The target is an RES family NAD+ phosphorylase from Acidobacteriaceae.

Target sequence: MQVWRLCSQKYLSSAFSGIGGMYASRRWNEKGNLIVYTATSRALAAMEYFVNLEPNQAPNDLTMLEAHVPDAEVEQLDLSLLPRNWFEIDNRECQKIGTAWLKSRRSVGLKVPSVPIRGDWNVLLNPSHPDFKQVSITSQEPFFYDERMFRKR

Starting nanobody sequence: QVQLVESGGGLVQPGGSLRLSCAASGIIFHISSMGWYRQAPGKQRELVARSYMPNFIDYADSVKGRFTISRDNDKSTVYLQMNSLKPEDTAVYYCNIEGVDEEERELRDSWGQGTQVTVSS

Backbone model:
Amino acid sequence: MQVWRLCSQKYLSSAFSGIGGMYASRRWNEKGNLIVYTATSRALAAMEYFVNLEPNQAPNDLTMLEAHVPDAEVEQLDLSLLPRNWFEIDNRECQKIGTAWLKSRRSVGLKVPSVPIRGDWNVLLNPSHPDFKQVSITSQEPFFYDERMFRKR
Amino acid sequence: QVQLVESGGGLVQPGGSLRLSCAASGIIFHISSMGWYRQAPGKQRELVARSYMPNFIDYADSVKGRFTISRDNDKSTVYLQMNSLKPEDTAVYYCNIEGVDEEERELRDSWGQGTQVTVSS
Repeated sequence: MQVWRLCSQKYLSSAFSGIGGMYASRRWNEKGNLIVYTATSRALAAMEYFVNLEPNQAPNDLTMLEAHVPDAEVEQLDLSLLPRNWFEIDNRECQKIGTAWLKSRRSVGLKVPSVPIRGDWNVLLNPSHPDFKQVSITSQEPFFYDERMFRKR
Repeated sequence: QVQLVESGGGLVQPGGSLRLSCAASGIIFHISSMGWYRQAPGKQRELVARSYMPNFIDYADSVKGRFTISRDNDKSTVYLQMNSLKPEDTAVYYCNIEGVDEEERELRDSWGQGTQVTVSS
């Protein structure tokens, strides 16, 4: 399957290292865990990045990375495991679920539901998995948000 | 501690080949970005080739088609195969690895000591 990750060009060399998970907790990881967040489309990757931007900041140094992950290396999260409030920003149960998946090393990727775009999927990648070497970057292109996304109303 | 051991340099005639090796320890190798830089006397250090994640590679224009970077995750080693060598390739070649330190879990930017490559008739 193809996955996408949007990042600043200055972090390109570490974009798939998962190092951000060592410094911060996010929805699917506790702090101190290598993890890579990717999306199942360019549009979703752009939206996931956008919801964390300051409203008056249109970055001009972004790069859209495309990667291939073998389908056999990706499992889908069982949605019955999610608490009712899983979509809240600071959800400790989601963090525990993602961290347990990382520590289990049972798969390279885990498909998880998106919050900004309900019905769509993100893919978590585990850089510590022995088969992570099968993940390959297939393209890199400069990315720019349409200026109308930052227009005042 | 992150340690890098470079080897494979030497003296070669124009048109010849060399293979540089850089063996790494103390770093989580398979998620690291790694590459080769070179510095000729009186010049600034310049990029030769860099392997970001396993398959994304950047080459300096002056070496495209002649040099090939590769990695062996099982041996924690990055290689530079240098073919069709020219006198202007004469330099000290440095291995660089940017990655996560295995013990401290910090991002590290580590350099080798350098290996001399001399191309002369």

All structures and binding outcomes here are computed predictions, not measurements.

## Round 1: positions 31 and 98

With I31W in CDR1 and E98L in CDR3 (numbered sequentially along the chain), the nanobody is predicted to bind worse than the starting design, which remains the reference. One substitution adds aromatic bulk and the other removes a charge, but neither design docks reliably, so contacts cannot explain the loss.

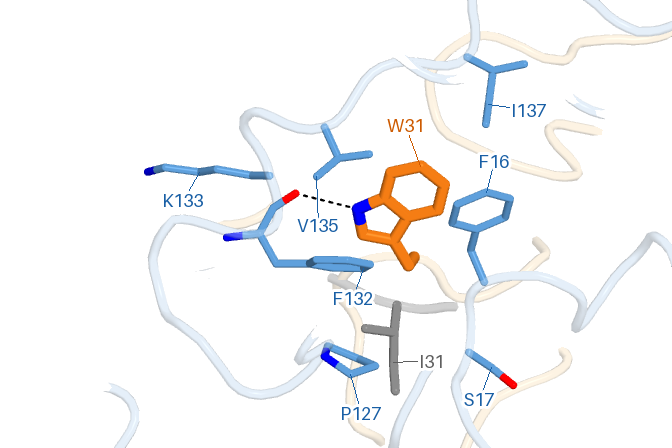
I31W, with the old side chain in gray, the new one in orange, and target residues including F16, P127 and F132 in blue. Only one of the repeated predictions is pictured each time, with dashes for its possible hydrogen bonds; the text follows the consensus of the predictions, so the two can differ.

## Round 2: positions 31, 52, 55 and 56

Combining I31P in CDR1 with Y52H, N55D and F56D in CDR2 weakens predicted engagement. CDR2 loses aromatic surface and gains two negative charges, and the binder still has no dependable placement on the target.

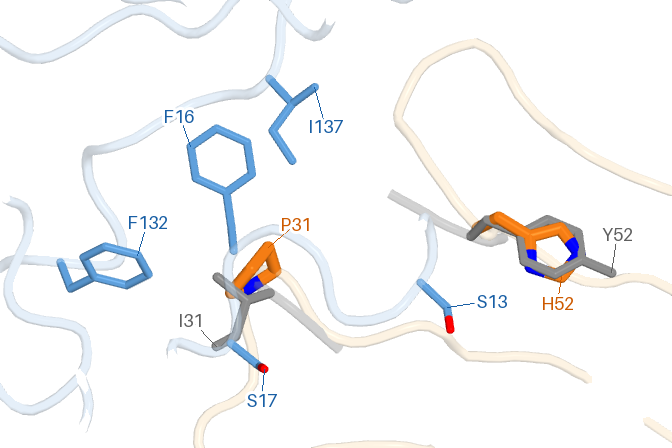
I31P and Y52H near target S13, F16 and I137, with the old binder laid onto the new pose.

## Round 3: positions 33 and 53

If S33L in CDR1 and M53I in CDR2 go ahead, the reference is expected to remain the better binder. Both bring in branched hydrophobic side chains, but no credible interface emerges to interpret.

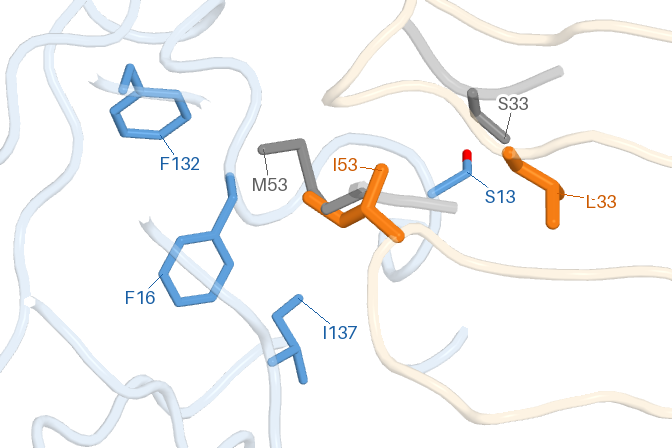
M53I and S33L with target S13, F16, F132 and I137.

## Round 4: positions 33 and 56

With S33D in CDR1 and F56H in CDR2, predicted binding is worse. Making these positions more polar leaves the pose unresolved, and the starting design stays the reference.

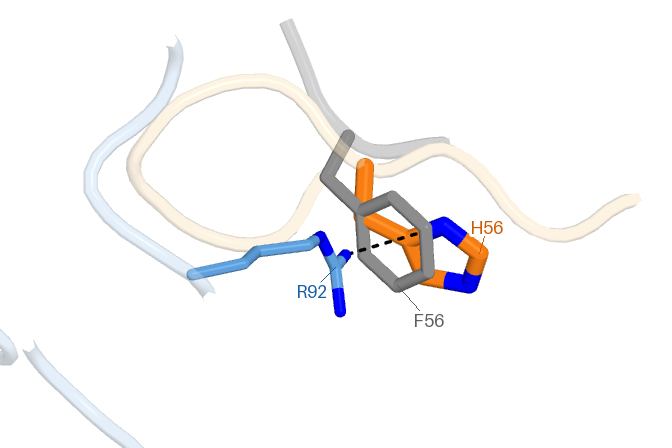
F56H and target R92, with the old binder laid onto the new pose.

## Round 5: positions 33, 53, 56 and 100

The variant carrying S33A, M53F, F56V and V100I engages the target more strongly in the prediction and becomes the reference.

A defined pose now appears. In CDR2, F53 lies against target F132 and K133, while V56 meets target strand residues I137 and Q140. In CDR3, I100 contacts target I19 and L34, and A33 in CDR1 just grazes target S13. Matching hydrophobic surfaces plausibly help seat the binder, though no single substitution can take the credit.

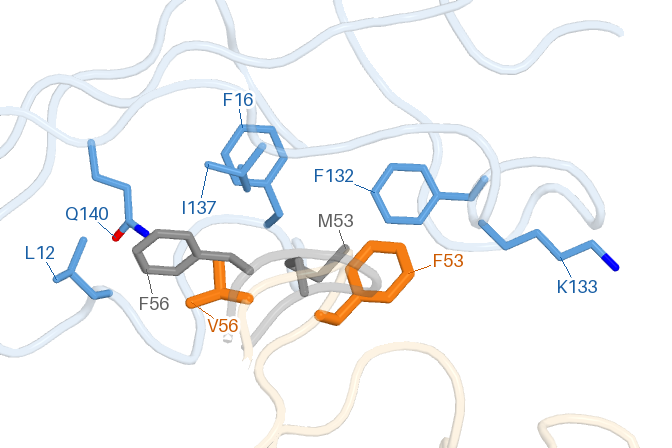
M53F and F56V among target residues including F132, K133, I137 and Q140.

## Round 6: positions 56, 57, 100 and 105

Against a variant with V56F, I57T, I100V and R105G, the reference is predicted to be by far the better binder.

In the reference, V56 contacts target I137 and Q140, I100 contacts target I19 and L34, and R105 rests on target M22; I57 has no consistent partner. The variant loses its defined pose. Extra bulk at 56 or reduced packing in CDR3 could be responsible, but the effects cannot be separated.

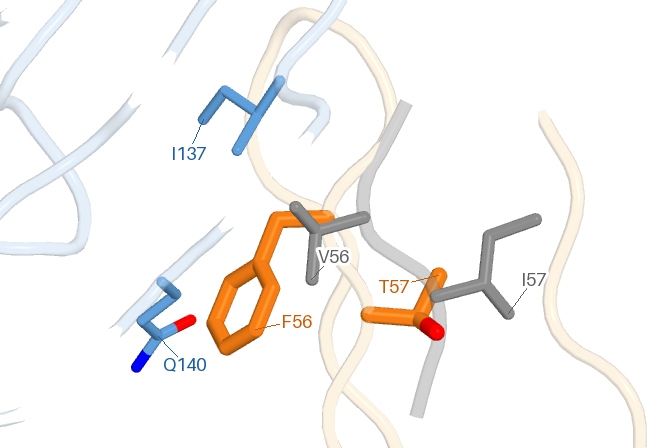
V56F and I57T with target I137 and Q140.

## Round 7: positions 56 and 100

With V56L and I100Q in place, the nanobody is predicted to bind worse. Leucine enlarges the side chain facing target I137 and Q140, while glutamine puts a polar amide where isoleucine meets hydrophobic target I19 and L34. Either could unsettle this arrangement, and the variant cannot be placed with confidence.

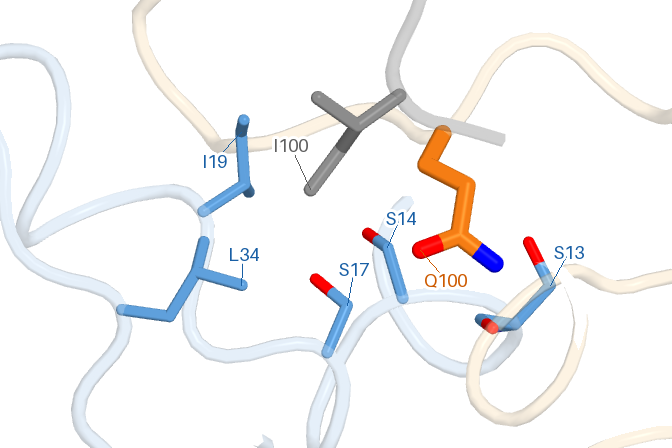
I100Q near target S14, I19 and L34, with the variant laid onto the earlier design's pose.

## Round 8: positions 28 and 102

With I28M in CDR1 and E102R in CDR3, modelled engagement fades. In the reference, I28 only brushes target L34 and E102 makes no lasting contact. The pose becomes uncertain, which those sparse contacts do not explain.

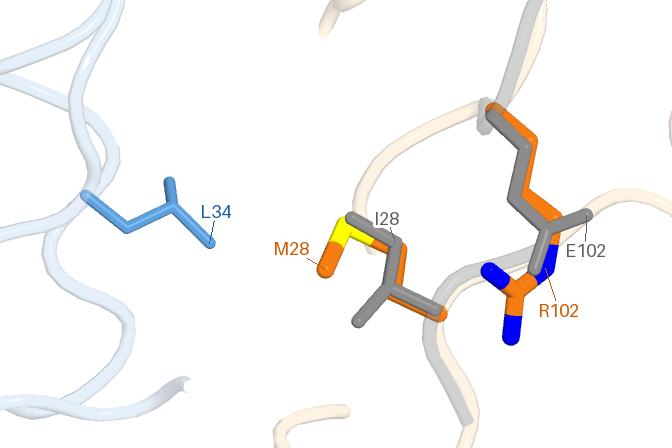
I28M and E102R with target L34.

## Round 9: positions 28 and 30

If CDR1 takes I28V and H30Y, the reference is expected to stay ahead as a binder. H30 hydrogen-bonds to the backbone of target P127, and I28 lightly touches target L34. The variant has no reliable pose. The longer tyrosine may be unable to reproduce histidine's bond, although that substitution is not tested alone.

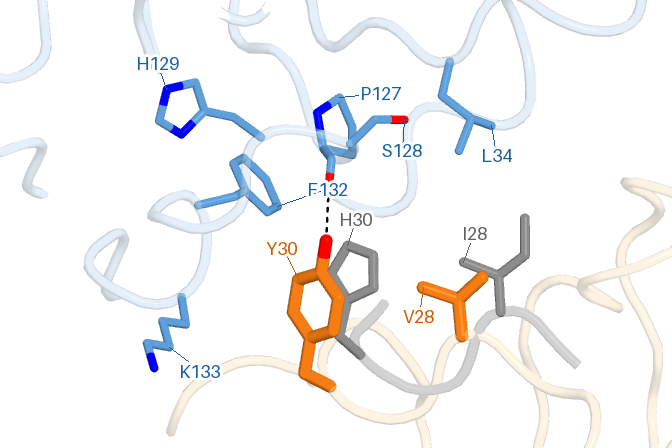
H30Y and I28V with target residues including L34, P127 and F132.

## Round 10: positions 100 and 105

With I100Q and R105P in CDR3, the nanobody is predicted to bind better, and both substitutions enter the reference.

The pose shifts. Position 100 leaves target I19 and L34 to lie against target Y11, and its backbone hydrogen-bonds to target S14. Position 105 gives up target M22 and only skims Y11. Elsewhere, binder D101 gains packing and a hydrogen bond with target S14, I28 settles onto target L34, and V56 loses most of its contact with target I137.

Since I100Q also appears in the unsuccessful round 7, its value seems to depend on context. Proline may restrict CDR3 to a shape that suits this target loop.

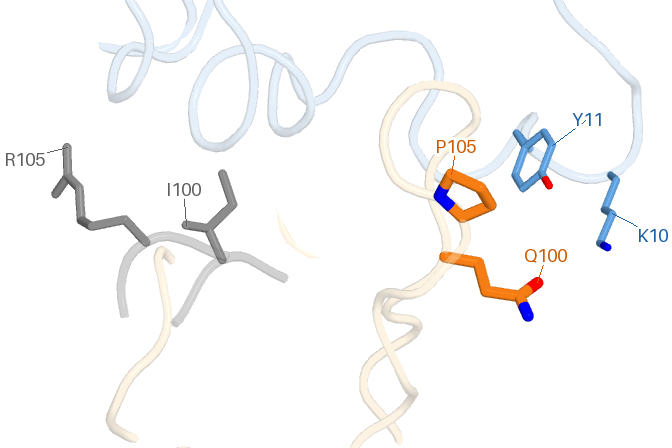
I100Q and R105P with target K10 and Y11, the old binder laid onto the new pose.

## Round 11: positions 54 and 102

The P54S and E102D variant's predicted engagement falls sharply. In the reference, P54 in CDR2 nestles against target F16, V135, S136 and I137. Binder E102, now part of the interface, contacts target C7, Y11 and Y49, with hydrogen bonds to Y49 and the S8 backbone.

The variant no longer docks convincingly. Serine probably suits the largely hydrophobic patch poorly, and aspartate, though equally charged, may be too short to reach glutamate's partners.

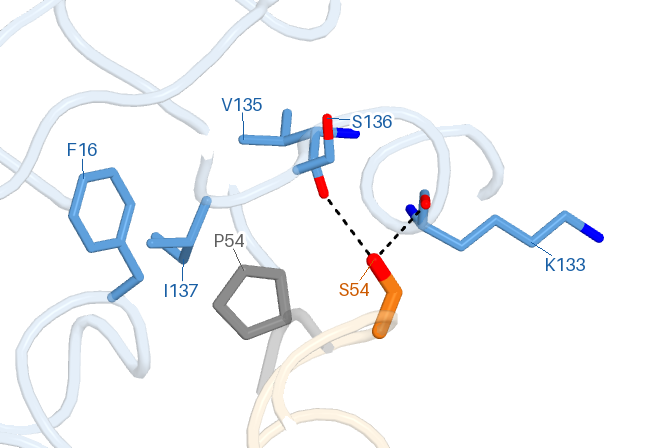
P54S with target F16, K133, V135, S136 and I137.

## Round 12: positions 33 and 98

Introducing A33Q and E98K leaves the reference far ahead in predicted binding. Both original residues meet target S13, A33 through packing and E98 through a hydrogen bond. No trustworthy pose survives the change. Glutamine may crowd this small loop residue, and lysine cannot accept a side-chain hydrogen bond as glutamate can.

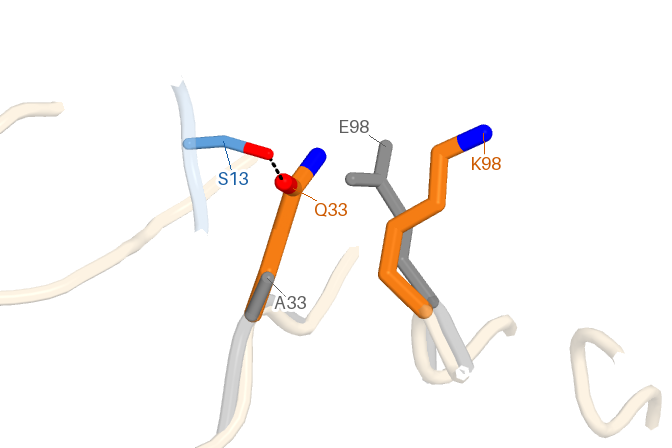
A33Q and E98K with target S13.

## Round 13: positions 33 and 56

With A33P and V56L, the nanobody is predicted to bind far better, and this design becomes the reference.

P33 keeps alanine's contact with target S13. Where V56 scarcely reaches target I137, L56 packs against both I137 and L12. Binder I31, F53 and P54 gain contacts with target L34, P127 and F132, respectively. In exchange, F53 releases target K133, P54 releases target S136, and E102 loses its hydrogen bond to target Y49.

Leucine's longer reach plausibly fills a hydrophobic gap in the shifted pose, which could explain why round 7, made before that shift, shows no benefit. Proline may also stiffen CDR1, and neither contribution is isolated.

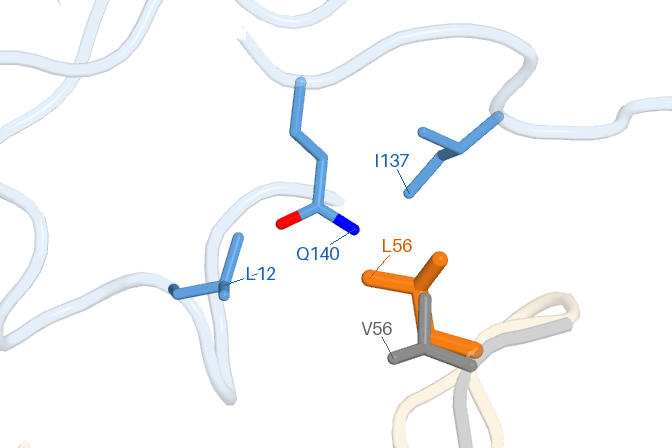
V56L with target L12, I137 and Q140.

## Round 14: positions 101 and 107

With D101F and L107Q in CDR3, computed engagement stays about level, and the reference is kept. F101 gives up aspartate's packing and hydrogen bond with target S14, retains target I19 and adds target Y23. Meanwhile, Q107 keeps only a trace of leucine's contact with that tyrosine. New aromatic packing may offset what is lost.

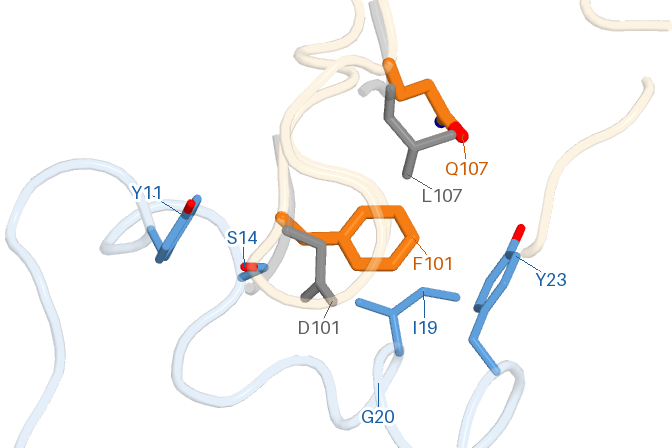
D101F and L107Q with target residues including S14, I19 and Y23.

## Round 15: positions 56 and 104

If L56F and E104A go ahead, the reference is expected to be much the better binder. F56 retains target I137 but loses L12, and A104 drops glutamate's contact with target Y23. Binder P54 also loses target F16, while N55 loses target S136 and its hydrogen bond to the I137 backbone. The rigid ring may push CDR2 off the target strand, though the loss at 104 could matter too.

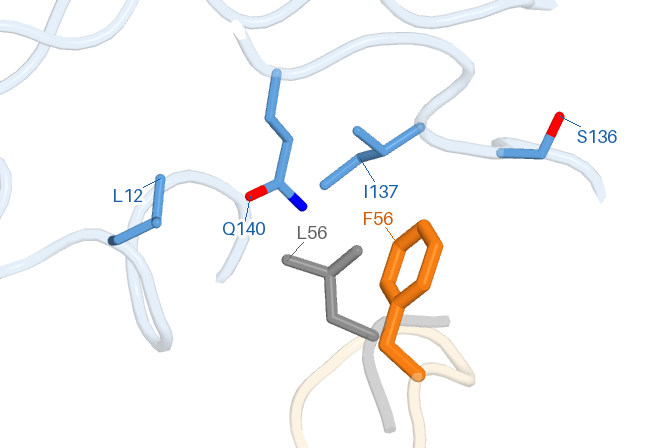
L56F with target L12, S136, I137 and Q140.

## What this target wants

The best design comes from round 13. It differs from the start by S33P, M53F, F56L, V100Q and R105P, and is predicted to bind far better, with a confidently modelled interface.

Final sequence: QVQLVESGGGLVQPGGSLRLSCAASGIIFHISPMGWYRQAPGKQRELVARSYFPNLIDYADSVKGRFTISRDNDKSTVYLQMNSLKPEDTAVYYCNIEGQDEEEPELRDSWGQGTQVTVSS

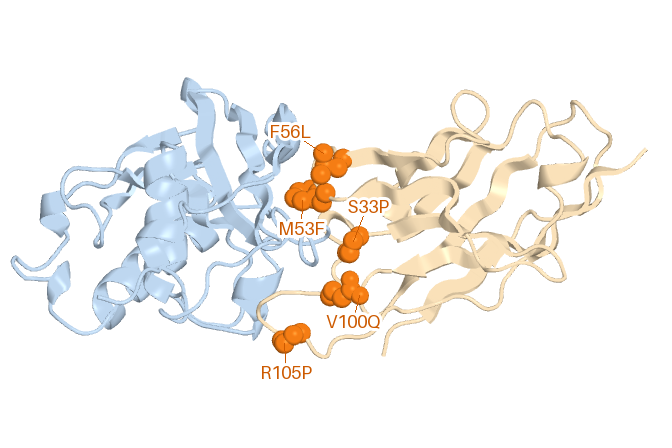
The final complex, with the target in pale blue, the binder in pale orange and side chains that differ from the start as orange spheres.

The predictions favor a largely hydrophobic CDR2 against target L12, F16, F132 and I137. That means aromatics at binder positions 52 and 53, proline at 54 and leucine at 56, with N55 hydrogen-bonding to the target strand's backbone. In CDR1, they favor aliphatic I28 and I31 against target L34, H30 bonded to the backbone of target P127, and compact P33 beside target S13.

The favored CDR3 is more polar. E98, Q100, D101 and E102 line target Y11, S13 and S14, possibly helped by binder P105. E103 forms a salt bridge with target R26 and joins E104 and L107 around target Y23. Position 101 tolerates phenylalanine, at least alongside L107Q.

The predictions disfavor designs with phenylalanine at 56, tyrosine at 30, the shortened pair S54 and D102, or Q33 with K98. These all come from combined substitutions, and context matters: L56 and Q100 lose together in round 7, yet both belong to the best design once prolines occupy 33 and 105.